# A nanobody against the helical face of RelE

A phenylalanine sits on a helix of the addiction module toxin RelE from the DPANN group, with an aspartate next to it and lysines a turn or two away. This mix of oily and charged surface was the site for a nanobody, mutated in successive trials. All structures and effects on binding described here were predicted by computer, and none was measured.

Target: MRVRDKIYEIKFDEVILNQLANVDGGIKKILSKMFDRIENKGPKAGKMIDSKLFIYGMKNKRPPIRLYFKHLKNSKEIWLFEYEMKTSEKKQKRTIGRIKDKIFRLFKLKS

Starting nanobody: QVQLQESGGGLVQPGGSLRLSCAASGTGLSLFWMGWYRQAPGKERELVASINSAGSTSYAESVEGRFTISRDNVKNTLYLQMNSLKPEDTAMYYCRDKLTQSWGQGTQVTVSS

Predicted complex (target, then binder):
Amino acid sequence: MRVRDKIYEIKFDEVILNQLANVDGGIKKILSKMFDRIENKGPKAGKMIDSKLFIYGMKNKRPPIRLYFKHLKNSKEIWLFEYEMKTSEKKQKRTIGRIKDKIFRLFKLKS
Amino acid sequence: QVQLQESGGGLVQPGGSLRLSCAASGTGLSLFWMGWYRQAPGKERELVASINSAGSTSYAESVEGRFTISRDNVKNTLYLQMNSLKPEDTAMYYCRDKLTQSWGQGTQVTVSS
Repeated sequence: MRVRDKIYEIKFDEVILNQLANVDGGIKKILSKMFDRIENKGPKAGKMIDSKLFIYGMKNKRPPIRLYFKHLKNSKEIWLFEYEMKTSEKKQKRTIGRIKDKIFRLFKLKS
Repeated sequence: QVQLQESGGGLVQPGGSLRLSCAASGTGLSLFWMGWYRQAPGKERELVASINSAGSTSYAESVEGRFTISRDNVKNTLYLQMNSLKPEDTAMYYCRDKLTQSWGQGTQVTVSS
């Protein structure tokens, strides 16, 4: 592949920064590959979870990892929130709920 | 939590070579998403080379074919081999852990006749 600059800029939430500080090497390797894809593809790296807030989920099967991010509309900026080892739909819904609450605090207060 | 220390900079003639090292320490260290950056006086810091989780590398056009990024996960050290150095390569060089967004202190490379 020819050298090209990454298309999207990734900004990391304090939650995922704390997770990365304590993650084991195997999981960190998988996450960095996922980050590479997000830098290159932006929202196309994941599947849309919420169309109003532009929240996307990206997953790995073995081990089961879910990574959550937001695309800031009309920009090349991605905000990474957190990952989790997926165990249930109930846990995933709680995680997405927390992310939505954070987005309302961080972005909606300025509108 | 990740601490990075660059070394290996110095004064070199055009056409010369230098090898920069970045010693990494701290909790949860893996060196999976790393990069070398540089900043010349009066300019913004720019990406020079990166290495991803699979060991694949990428380079800025200005250094491709001349610089090589590599890592040693046993020694927790990132390297930048710089060959065919030019005066425009003069800058402070920094390593970065892109996962934790940690920066090193920098090492000066000066290419002058």

Mutations always refer to the nanobody, which is numbered sequentially rather than by an antibody scheme. The starting design had no reliably modelled placement on the target.

## The CDR1 and CDR2 loops

The first trial, W33H in CDR1, was predicted to be damaging. Histidine is smaller and more polar than tryptophan, but neither version could be placed with confidence, so contacts could not explain the difference. W33 stayed.

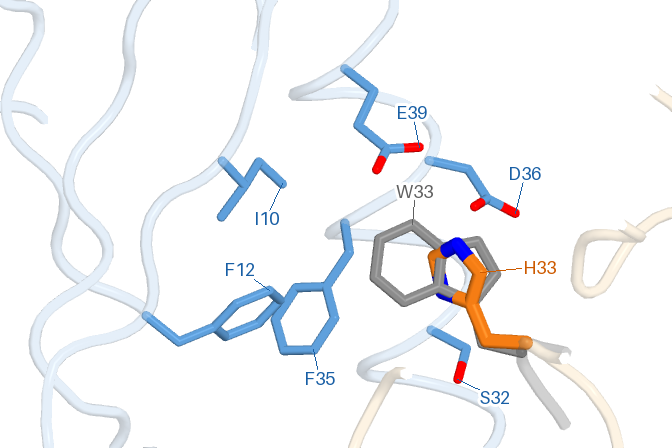
W33H near target I10, F12, F35, D36 and E39, with the old side chain gray, the new one orange and target residues blue, as in all the close-ups. In every panel, a dashed line is a polar contact in that particular model; some don't hold up in repeat predictions, and the text doesn't count them.

S53Q in CDR2 made the nanobody more likely to bind, by the model. A credible complex now emerged, with the glutamine lying against target K28 and K29. Its greater length probably let it reach the hydrocarbon stems of these lysines while keeping a polar tip near their charges. This became the best design so far.

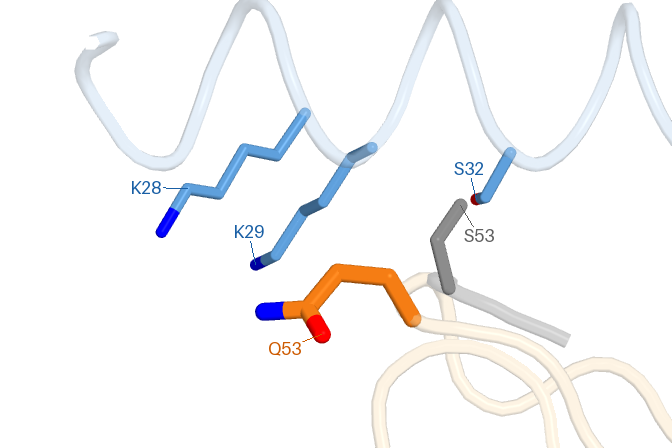
S53Q beside target K28, K29 and S32, with the old binder laid onto the new pose.

At the next position, A54I was predicted to be severely damaging. The alanine had nestled against target K29 and K33, and with isoleucine no dependable complex remained. A branched side chain may have been too bulky so close to the helix, and the mutation was dropped.

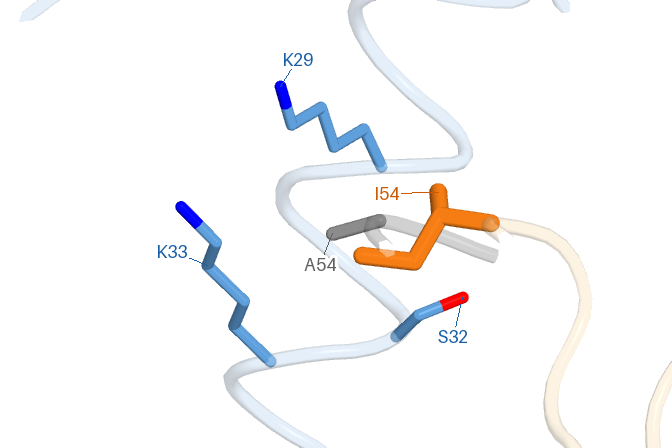
A54I beside target K29, S32 and K33.

## CDR3 and the hydrophobic patch

The trial combining L29Y/L99Y/Q101W left the nanobody much less likely to bind, by the model. Before it, L29 in CDR1 had touched target A21. In CDR3, L99 had rested on target F12, L17 and L20, and Q101 had hydrogen-bonded to the backbone of target I10. The variant had no trustworthy placement and was discarded. Three larger aromatic side chains may have crowded the interface, but none could be blamed individually.

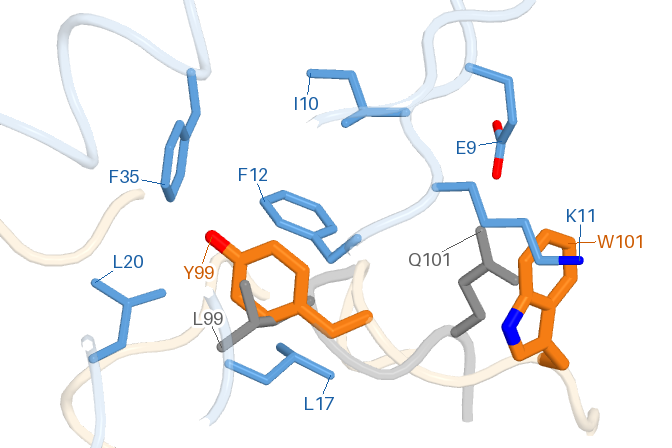
L99Y and Q101W near target I10, F12, L17 and L20, with the variant laid onto the earlier design's pose.

R96M, also in CDR3, was predicted to be highly damaging. The arginine had formed a salt bridge with target E9, which neutral methionine cannot do. Losing that charge pair may be why the modelled complex became uncertain, and R96 was kept.

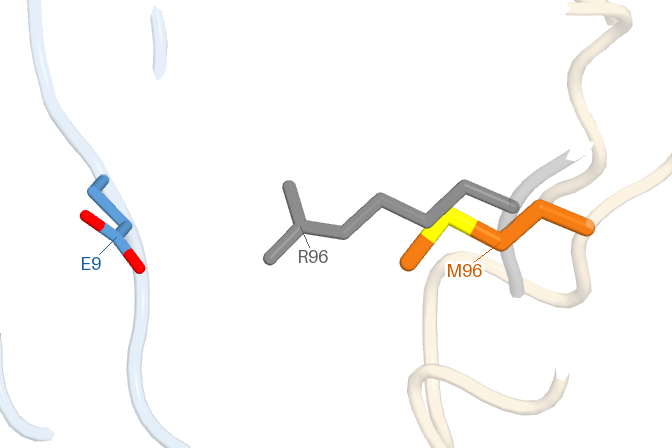
R96M beside target E9.

With F32Q in CDR1, binding became far less likely, by the model. The nanobody's phenylalanine had lain against target L20, K28, S32 and F35, whereas the glutamine variant found no convincing position. A flexible amide was presumably a poor substitute for a broad, nonpolar ring, so F32 remained.

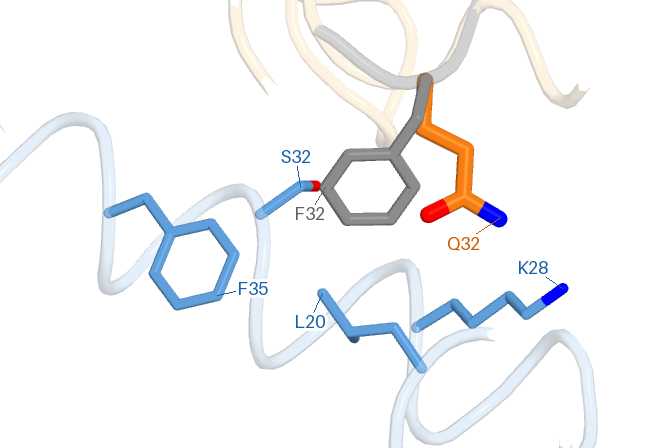
F32Q near target L20, K28, S32 and F35, with the variant laid onto the earlier design's pose.

## The target's N-terminus

Y59S in CDR2 was predicted to be tolerated. The tyrosine had only grazed target M1, R2 and V3, and the serine still brushed M1 and V3, suggesting that the ring contributed little. With no clear gain, the mutation was not carried forward.

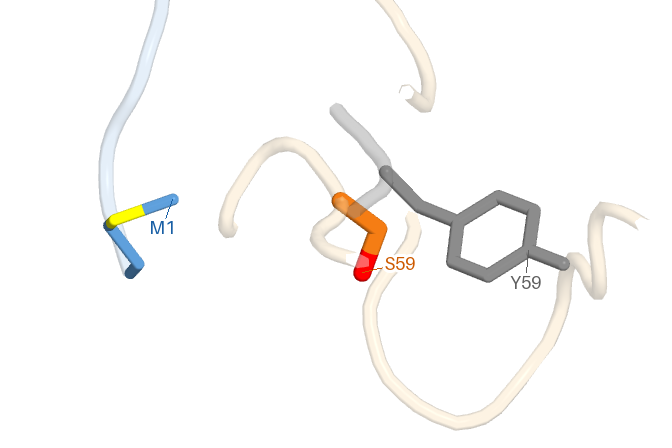
Y59S beside target M1.

Together, G28T/S58A/K98R were predicted to be advantageous. In CDR1, T28 lightly touched target A21, where glycine had made no lasting contact. In CDR2, A58 settled against target M1 and R2, where serine had only skimmed M1. In CDR3, R98 preserved the lysine's salt bridge with target E39, although it also came near the positive charge of target K6.

The closer fit at the N-terminus may have helped, but the trial did not separate the three effects. All three mutations joined S53Q in the best design so far.

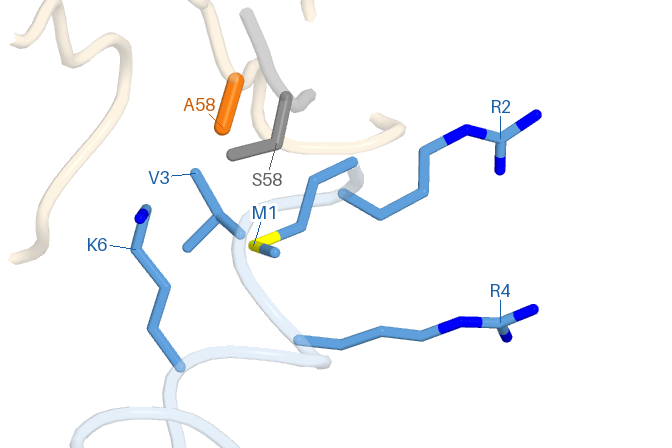
S58A beside target M1, R2, V3, R4 and K6.

## Along the target's helices

The combination L29Y/Q53R/R98I was predicted to be strongly damaging. The mutations replaced a leucine lying on target L20 and A21, put a positive charge where glutamine had met target K28 and K29, and removed the salt bridge to target E39. No reliable complex was found. Repulsion, the lost charge pair or the tyrosine could each have contributed, and the whole set was rejected.

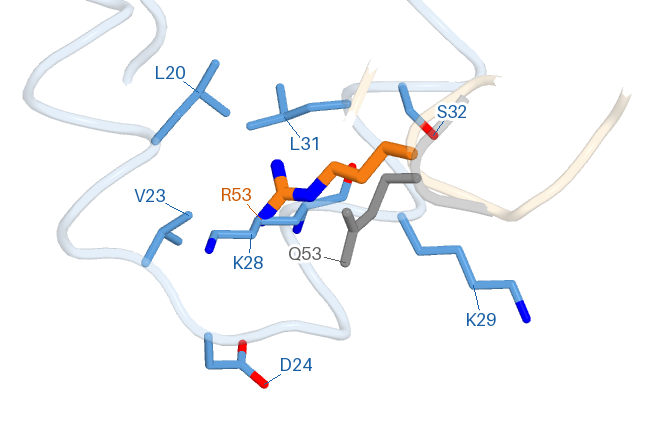
Q53R near target K28, K29 and S32, with the variant laid onto the earlier design's pose.

On its own, L29F made the design less likely to bind, by the model. The leucine had contacted target L20 and A21, but the phenylalanine held no steady contact with the target. In this version of CDR1, the ring apparently could not settle where the leucine had been, and the design kept L29.

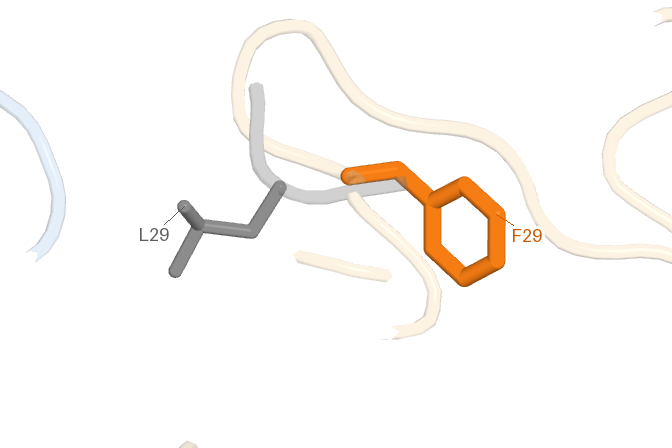
L29F, with the old binder laid onto the new pose and no target residue close enough to be drawn.

The next trial, F32L, was predicted to be very damaging. Leucine kept the position hydrophobic, yet the well-defined complex, with the ring against target L20, K28, S32 and F35, was gone. Taken with F32Q, this suggested that the size and flat shape of phenylalanine mattered as well as its oiliness. F32 stayed again.

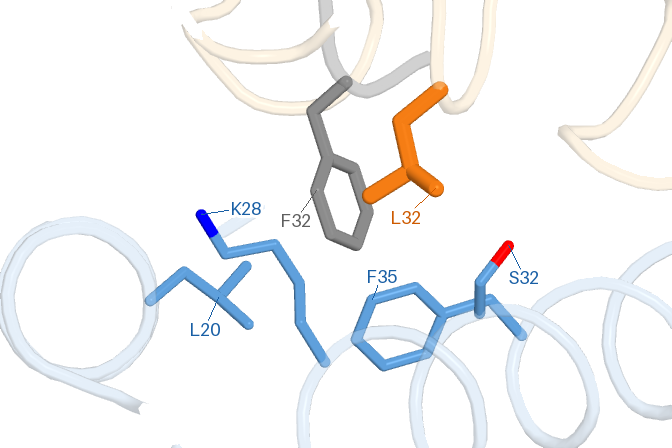
F32L near target L20, K28, S32 and F35.

S30G in CDR1 was predicted to be advantageous. Neither serine nor glycine made a persistent contact with the target, although framework residue E61 now lay against target R4. The local contacts did not explain the gain. Glycine permits backbone angles that other residues disfavor, so it may have let the loop relax. It was added to the best design so far.

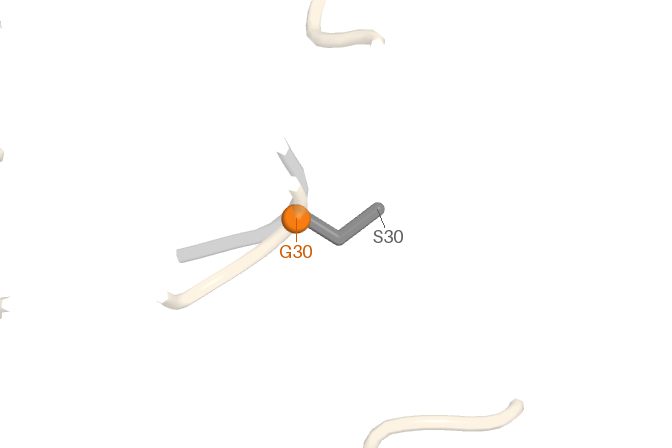
S30G, with no target residue close enough to be drawn.

After N52T in CDR2, the nanobody was much less likely to bind, by the model. The asparagine had sat against target S32 and D36 and hydrogen-bonded to D36, while the shorter, branched threonine kept no stable contact.

The whole nanobody shifted. Its A58, Y59 and E61 gained contacts at the target's N-terminus, but its W33 left target I10, F12 and F35. The asparagine thus seemed to hold the binder in register, and it was retained.

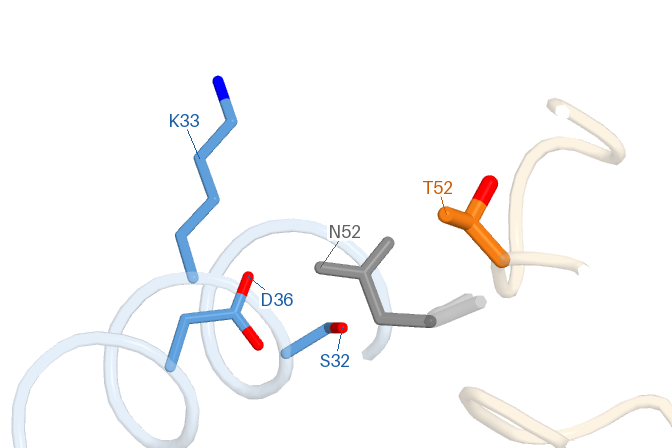
N52T beside target S32, K33 and D36.

W33R was predicted to be severely damaging. The tryptophan had covered target I10, F12, F35 and E39 while hydrogen-bonding to D36. Arginine formed salt bridges with D36 and E39 but gave up the hydrophobic contacts.

The nanobody also moved, gaining contacts with target K28, M1 and V3 while its L29 left target L20 and A21 and its L47 left target K6. New charge pairs apparently could not replace a large ring that offers both nonpolar surface and a hydrogen-bond donor. The smaller ring of W33H may likewise have covered too little, and W33 was kept.

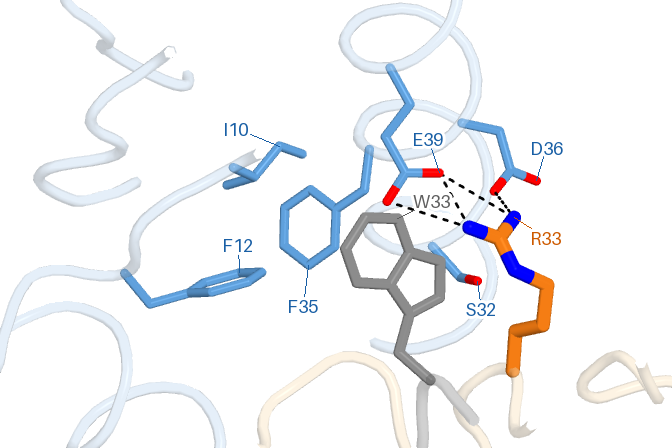
W33R among target I10, F12, S32, F35, D36 and E39.

A54H made binding less likely, by the model. Like alanine, histidine touched target K29 and K33 and hydrogen-bonded through its backbone to target S32. Nearby, however, the nanobody's N52 lost its close packing against target D36. Together with A54I, this suggested that extra bulk here disturbed the seating of CDR2, so alanine remained.

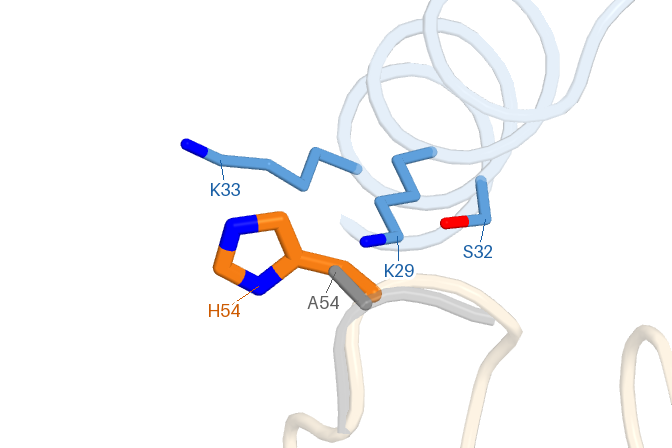
A54H beside target K29, S32 and K33.

L29F, now made with G30 beside it, was predicted to be advantageous. This time the phenylalanine kept the leucine's contacts with target L20 and A21 and added a hydrogen bond from its backbone to target K28. The nanobody's F32 also reached target L31.

Only S30G distinguished this trial from the earlier L29F, so the glycine probably gave the loop freedom to seat the ring. The mutation was kept, showing that a substitution can be worth retesting once its neighbors change.

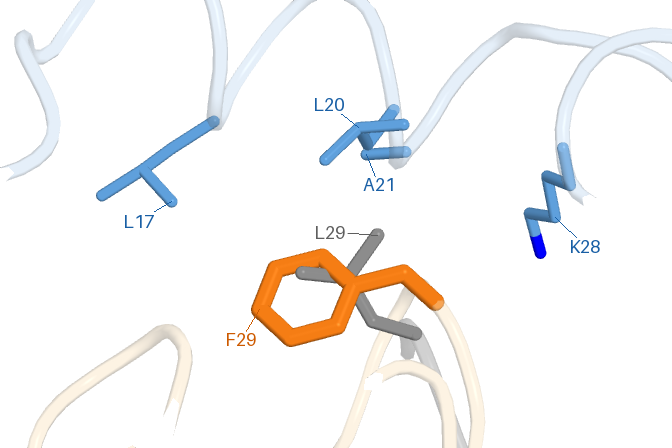
L29F beside target L17, L20, A21 and K28.

## The whole interface

The best design overall carried G28T/L29F/S30G/S53Q/S58A/K98R. By the model, it was far more likely to bind than the starting nanobody, and its interface was predicted with confidence.

Final nanobody: QVQLQESGGGLVQPGGSLRLSCAASGTTFGLFWMGWYRQAPGKERELVASINQAGSTAYAESVEGRFTISRDNVKNTLYLQMNSLKPEDTAMYYCRDRLTQSWGQGTQVTVSS

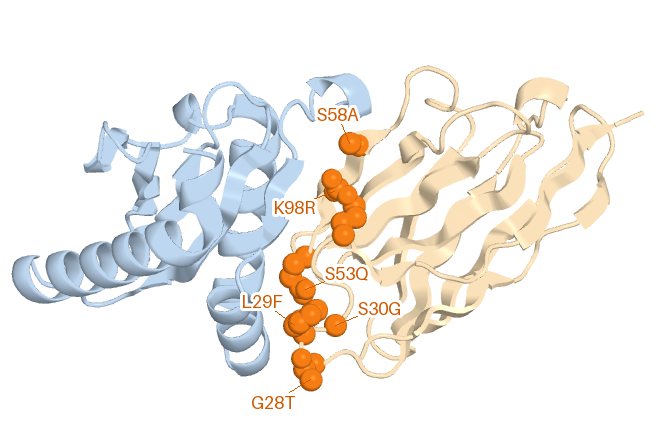
The final complex, with the target pale blue, the binder pale orange and the side chains that differ from the start shown as orange spheres.

The predictions favored an aromatic core in CDR1: F32 against target L20, L31 and F35, and W33 across target I10, F12 and F35, with a hydrogen bond to D36. The binder's L99 covered more of this hydrophobic patch, and a phenylalanine at binder position 29 was favored only with glycine at 30.

In CDR2, they favored N52 for its hydrogen bond to target D36, neutral Q53 along the target's lysines, and a small alanine at 54. At the rim, the binder's R98 paired with target E39, and its framework E61 and E64 paired with target R4 and R2. Arginine was also preferred at binder position 96, although its earlier salt bridge was not among the final contacts. The binder's Y59 met target V3 through its backbone, and its ring seemed dispensable.

By these predictions, a binder should avoid smaller or nonaromatic replacements at 32 and 33, bulk at 54, and trading central hydrophobic contacts or the N52 hydrogen bond for salt bridges or contacts at the edge.